The starting design is a 63-residue minibinder against a DUF4377 domain-containing protein from Shewanella.

Target: MQSKFSFLFFVCLMFASACNNSDEKDASSYEQSTSIASYMQPCTGVNQMLCVLADGKLFYDEIEGFTYMWGYTYELTVEVNEDGSPSADASSKQYSLVSINSSVEDELGVEYVIDNVELLDSTIHMNDGEYFFLSQSFECEDTALCESLLNMNNSGGIVTITFKYMGNGVINLISWN

Starting design: MRIFNPDYTREQLEVIEDRLSQRLLYLKKRGITEEYAAALEEYRALREFAAERGIEIEFNSDV

Backbone model:
Amino acid sequence: MQSKFSFLFFVCLMFASACNNSDEKDASSYEQSTSIASYMQPCTGVNQMLCVLADGKLFYDEIEGFTYMWGYTYELTVEVNEDGSPSADASSKQYSLVSINSSVEDELGVEYVIDNVELLDSTIHMNDGEYFFLSQSFECEDTALCESLLNMNNSGGIVTITFKYMGNGVINLISWN
Amino acid sequence: MRIFNPDYTREQLEVIEDRLSQRLLYLKKRGITEEYAAALEEYRALREFAAERGIEIEFNSDV
């Protein structure tokens, strides 16, 4: 009496191929070294704003977890996450701070010459008793000088503005033309 | 809408062109469609202003 059920031994070499493919949305990430200059420049996003200079280029995005301070040169490691969105371009990248590898403060009295500043509606303004150059506050030793610049705001004038470094992220207006 | 000063030099118009084209590229890359359309109108106005004054400046073809 022989019923030989041939048990087909399925060698289930189930590599978890579905795991690696079904979980991915074509997102990618990598780390990079990035040098941040000790000053900012006006740039144009939706509106006029201040951009840091990353590796000598205007950087329009934010680095999550990084607090920039004017007057410091930073060497960073950043994580770059590329969104798998069909509309992906430079604007689809997201940046996160991994580490501040170094930060070096400029010497006191260093001058920052900001050329080709267009005086639009928010370029030079007062907020809560402070002078602002876009997102950056500045101090004023010569009140008449600072008021002359403020009065030219929203004129469409194209000027050069010179600041002096006072330490601890503080800049003073020393001339404009 | 930007006010074009009749006394702008070529060099100042080149600054303005650069700012407007940077804005156009920024808006285009991020798909901000209504503001992009308005910015194109401003860029056309700059082109017309320069042409009316006989000032030649380079315009960005990638916008």
């Amino acid at each position: 009496m022989q019923s030989k059920f041939s048990f087909l031994f399925f060698v289930c070499l189930m590599f978890a191929s579905a795991c690696n493919n079904s979980d991915e949305k074509d997102a990618s990430s990598y780390e990079q070294s990035t040098s941040i200059a000790s000053y900012m420049q006006p740039c144009t996003g939706v509106n006029q704003m201040l951009c840091v200079l990353a590796d000598g280029k205007l950087f329009y995005d934010e680095i999550e977890g990084f607090t920039y301070m004017w007057g410091y040169t930073y060497e960073l490691t950043v994580e770059v996450n590329e969104d798998g969105s069909p509309s992906a371009d430079a604007s689809s990248k997201q940046y996160s701070l991994v580490s501040i590898n170094s930060s070096v403060e400029d010497e006191l009295g260093v001058e920052y010459v900001i050329d080709n500043v267009e005086l639009l509606d928010s370029t030079i303004h007062m907020n809560d008793g402070e002078y602002f150059f876009l997102s950056q506050s500045f101090e004023c030793e010569d009140t008449a000088l600072c008021e002359s610049l403020l009065n030219m705001n929203n004129s469409g004038g194209i000027v050069t503005i010179t600041f002096k470094y006072m330490g601890n992220g503080v800049i003073n207006l020393i001339s404009w033309n | 809408m930007r006010i074009f000063n009749p006394d702008y030099t070529r060099e100042q118009l080149e600054v303005i062109e650069d700012r407007l084209s940077q804005r156009l590229l920024y808006l285009k890359k991020r798909g901000i469609t209504e503001e992009y359309a308005a910015a194109l109108e401003e860029y056309r106005a700059l082109r017309e202003f320069a042409a009316e004054r006989g000032i030649e400046i380079e315009f960005n073809s990638d916008v």

The binder's opening loop reaches target Glu118 and Gly156. Its first helix runs from target Ile158 and Asn116, across Thr44, Val46 and Tyr60, to Asp61, Asp89 and Ser91. All structures and binding effects here are computed, not measured.

## Variant 1

Problem: Binder Arg23 rests on target Thr44 and hydrogen-bonds to the Val46 backbone. Does R23S compromise predicted binding?

Solution: No, it strengthens it, and this variant becomes the running best. The binder shifts: Ser23 keeps target Thr44 and bonds to the Gly45 backbone, while binder Arg2 gains target Leu120. A short polar side chain may fit this backbone more easily.

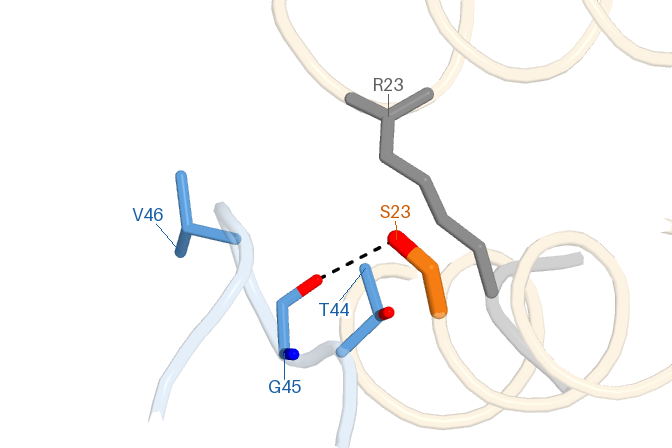
R23S, old side chain gray and new orange, with target Thr44, Gly45 and Val46 in blue. Each close-up shows one of several predicted models, with close polar atoms joined by dashes; the discussion ignores those that don't recur across predictions.

## Variant 2

Problem: Binder Tyr8 and Arg19 hydrogen-bond to the backbones of target Gly156 and Asn116, respectively; binder Glu35 grazes target Val46. Can the Y8R, R19K, E35D variant out-bind the running best?

Solution: No, it is predicted to fall far short, with no reliable placement. Losing backbone bonds could contribute, but the replacements cannot be judged separately.

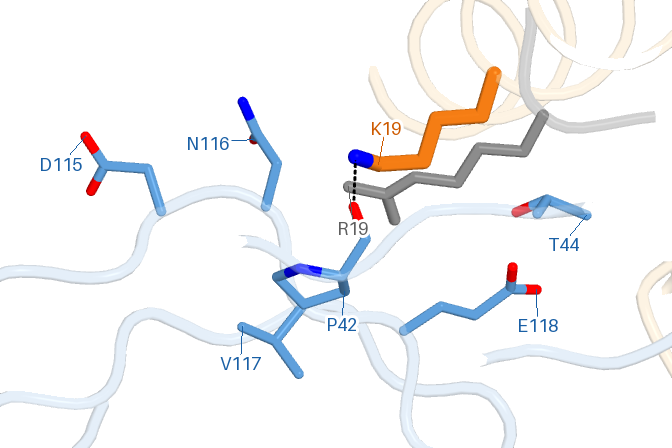
R19K with target Asn116 and Glu118.

## Variant 3

Problem: Binder Tyr8 contacts target Gly156 and Ile158, binder Leu25 has no stable partner, and binder Lys29 meets target Ala90 and Ser91. Does the Y8I, L25K, K29Y variant hold on more tightly?

Solution: Seemingly not; its modelled grip loosens. Tyr29 keeps target Ser91, but neither Ile8 nor Lys25 makes lasting contact. Losing Tyr8's hydrogen bond and packing is one plausible cause.

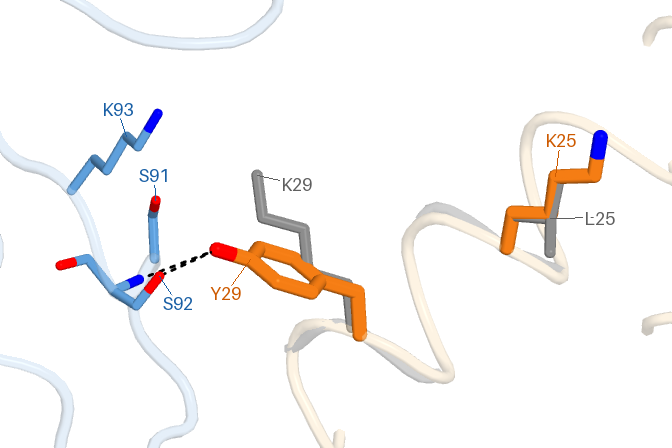
K29Y and L25K with target Ser91, the old binder overlaid on the new pose.

## Variant 4

Problem: Binder Arg19 hydrogen-bonds to the target's Asn116 backbone. Say what R19V does to the interaction.

Solution: It loosens the predicted interaction. Val19 only brushes target Thr44 and Glu118, the binder moves, and its Arg2 leaves target Leu120. Valine presumably suffers from having neither arginine's reach nor its hydrogen-bond donors.

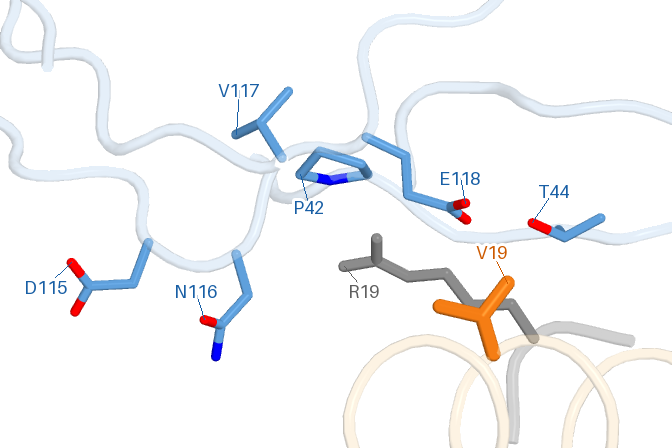
R19V with target Thr44, Asn116 and Glu118.

## Variant 5

Problem: Binder Glu35, on the second helix, skims target Val46. How does binding shift, if at all, with E35K?

Solution: Predicted binding shifts sharply downward, and no dependable pose emerges. So slight a contact does not explain this, though the charge reversal may matter.

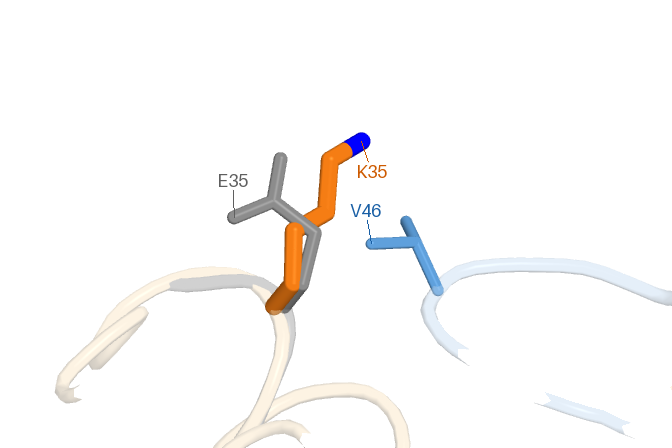
E35K overlaid on the earlier pose, with target Val46.

## Variant 6

Problem: Ile3, in the binder's opening loop, grazes target Asn154 and Gly156. Tell me if I3K compromises binding.

Solution: It doesn't; predicted binding strengthens, and I3K is kept. The pose shifts, with Lys3 only brushing target Asn154. The contacts leave the gain unexplained.

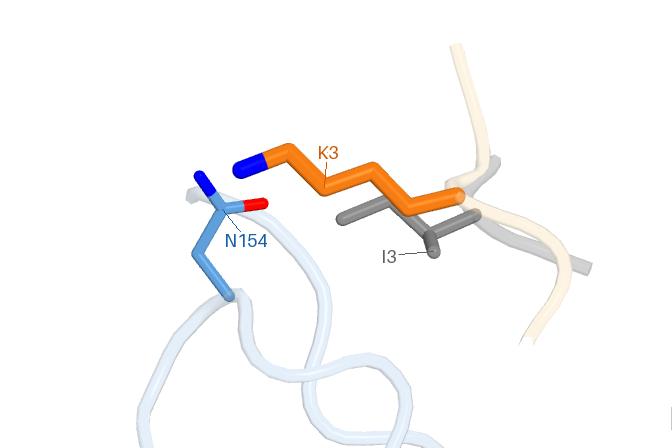
I3K with target Asn154.

## Variant 7

Problem: Binder Tyr26, on the first helix, lies against target Gly45 and Tyr60. Can the Y26I variant out-bind the running best?

Solution: No, it falls far short in the prediction and has no trustworthy pose. Branched isoleucine probably cannot cover the surface that the flat ring spans.

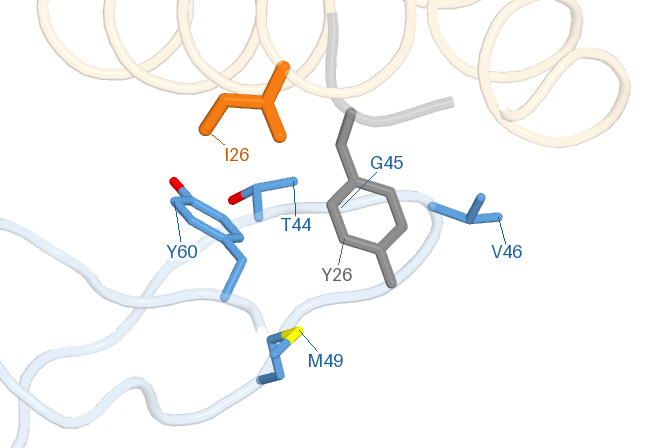
Y26I with target Gly45 and Tyr60.

## Variant 8

Problem: Binder Asn5, in the opening loop, has no lasting target contact. Does the N5L variant hold on more tightly?

Solution: Yes, according to the prediction, and N5L is carried forward. Leu5 settles on target Gly156, where the absence of a side chain likely leaves room for nonpolar packing. Binder Tyr8 gains target Ile158 as binder Val15 loses it, and binder Arg19 forms a salt bridge with target Glu118.

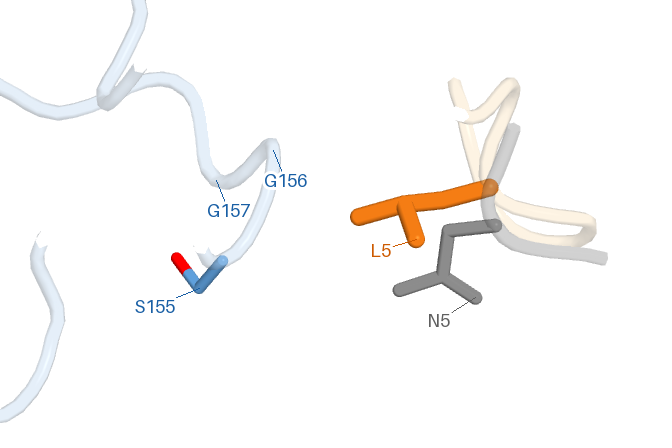
N5L with target Ser155, Gly156 and Gly157.

## Variant 9

Problem: Binder Ile16 meets target Ile158, binder Tyr26 covers target Gly45 and Tyr60, and binder Gly31 shares a backbone hydrogen bond with target Asp89. Say what I16K, Y26V and G31W do together.

Solution: They greatly loosen the computed interaction, leaving no credible pose. Adding charge at a nonpolar contact, removing a ring and restricting a glycine loop could each contribute.

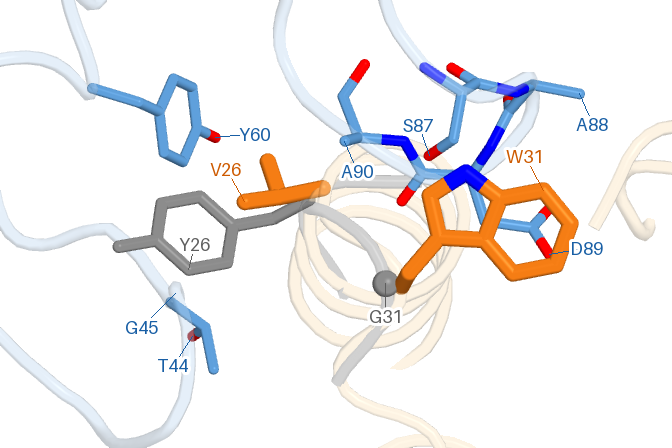
Y26V and G31W overlaid on the earlier pose, with target Gly45, Tyr60 and Asp89.

## Variant 10

Problem: Binder Leu27 rests on target Val46, which binder Ile32 grazes; binder Lys28 skims target Asp89. How does binding shift, if at all, with L27V, K28R and I32L?

Solution: Predicted binding shifts upward, and all three are kept. Their own contacts persist, while binder Tyr26 gains target Met49 and binder Tyr8 adds packing against target Gly156. Together they may seat the binder better.

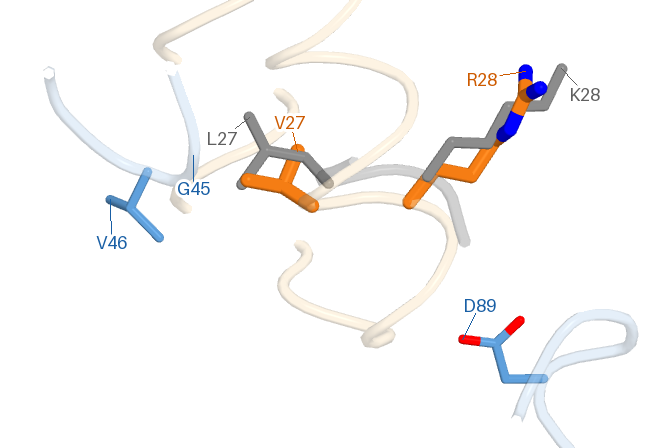
L27V and K28R with target Val46 and Asp89.

## Variant 11

Problem: Binder Leu5 and Gln12 meet target Gly156 and Ile158, respectively; binder Lys29 salt-bridges target Asp61 and touches Ser91. Tell me if combining L5N, Q12W and K29H compromises binding.

Solution: Yes, predicted binding suffers badly. Asn5 disengages, Trp12 covers target Gly157 and Ile158, and His29 keeps only target Ser91. Binder Val15 and Gln22 gain contacts, but losing binder Lys3's hydrogen bond, Tyr8's packing against target Ile158 and Arg19's salt bridge may outweigh them.

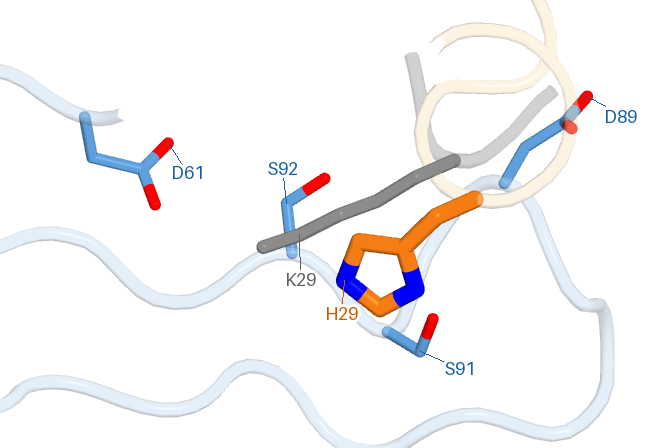
K29H with target Asp61 and Ser91.

## Variant 12

Problem: Binder Lys3 now bonds to the target's Asn154 backbone, while binder Ile16 and Glu35 rest on target Ile158 and Val46, respectively. Can the K3Y, I16A, E35S variant out-bind the running best?

Solution: No, it is predicted to fall far short and cannot be placed reliably. Removing two charges and shrinking a nonpolar contact are all possible causes.

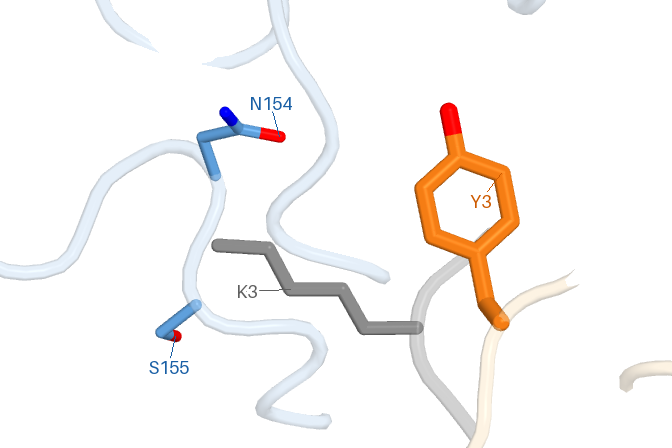
K3Y overlaid on the earlier pose, with target Asn154 and Ser155.

## Variant 13

Problem: Binder Ser23 touches target Thr44 and bonds to the Gly45 backbone. Does the S23Q variant hold on more tightly?

Solution: Seemingly not; its modelled grip stays similar, so serine remains. Gln23 keeps target Thr44 and bonds to the Val46 backbone, apparently an adequate substitute, although binder Gln22, Tyr26 and Glu35 lose some packing.

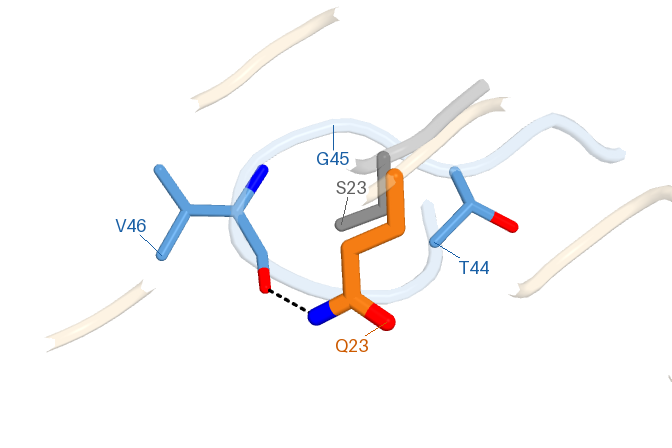
S23Q with target Thr44, Gly45 and Val46.

## Variant 14

Problem: Binder Ser23 still sits against target Thr44 and Gly45. Say what S23Y does to the interaction.

Solution: It greatly loosens the predicted interaction. Tyr23 contacts target Thr44, Gly45 and Tyr60 and bonds to the Val46 backbone. Binder Arg2 and Tyr26 gain hydrogen bonds, but Ile16, Gln22 and Tyr26 lose packing, suggesting that the bulky ring unsettles the helix.

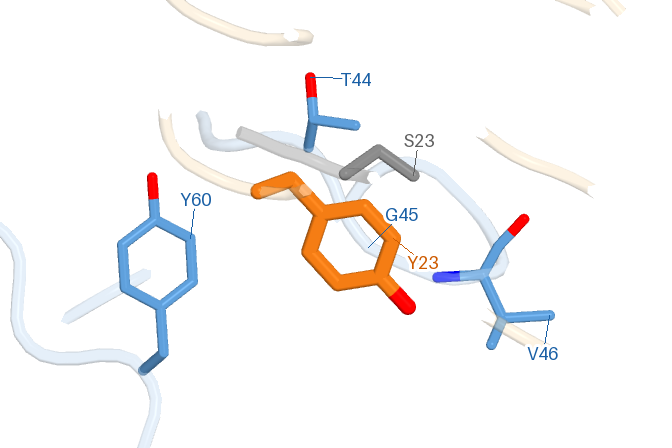
S23Y with target Thr44, Gly45, Val46 and Tyr60.

## Variant 15

Problem: Binder Arg28, late in the first helix, grazes target Asp89. How does binding shift, if at all, with R28Y?

Solution: Predicted binding hardly shifts, and arginine stays. Tyr28 brushes target Ala90, and binder Gln22 loses target Tyr60. Position 28 seems peripheral enough to accept either side chain.

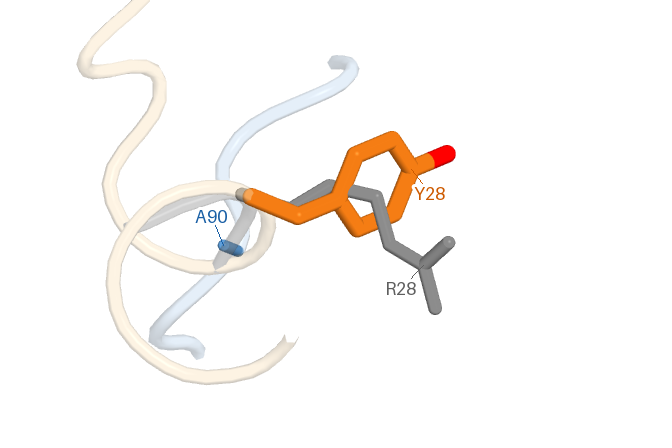
R28Y with target Ala90.

## Variant 16

Problem: Binder Lys29 pairs with target Asp61 and touches Ser91. Tell me if K29H alone compromises binding.

Solution: No, predicted binding is intact, though the running best keeps lysine. His29 rests on target Asp89 and Ser91, perhaps offsetting the lost salt bridge, while binder Gln22 loses target Tyr60. Variant 11's decline therefore probably involves L5N, Q12W or both.

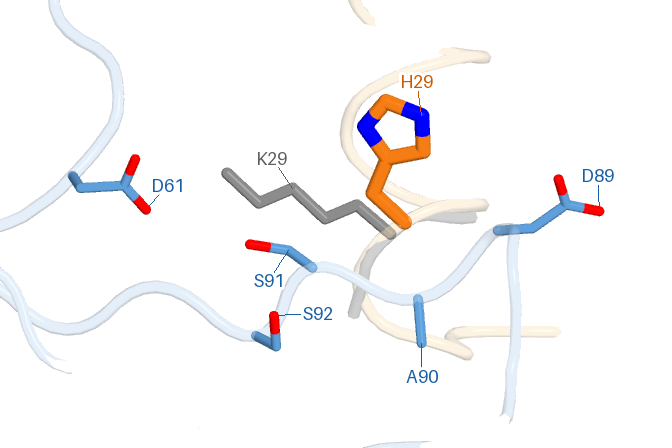
K29H with target Asp61, Asp89 and Ser91.

## What the target wants

The overall best is variant 10, carrying I3K, N5L, R23S, L27V, K28R and I32L. It is predicted to bind far better than the start, with a confidently modelled interface.

Final design: MRKFLPDYTREQLEVIEDRLSQSLLYVRKRGLTEEYAAALEEYRALREFAAERGIEIEFNSDV

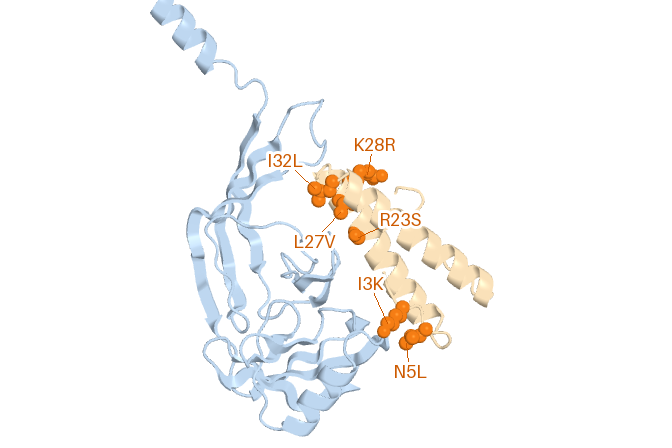
The final complex, target pale blue and binder pale orange, with side chains that differ from the start as orange spheres.

The predictions favor nonpolar packing over target Gly156 and Ile158, supplied by binder Leu5, Tyr8 and Ile16, although only position 5 is tested alone. Nearby, they prefer lysine to isoleucine at binder position 3, and a long, positive hydrogen-bond donor, Arg19, facing target Asn116 and Glu118.

Against target Thr44, Gly45, Val46 and Tyr60, they favor neutral, polar serine or glutamine at binder position 23 and an aromatic ring at 26, with nonpolar Val27 alongside. Binder Arg2 and Arg30 supply salt bridges whose importance is untested, while positions 28 and 29 tolerate some change.

The predictions argue against tyrosine at binder position 23, small branched side chains at 19 or 26, and lysine in place of Glu35.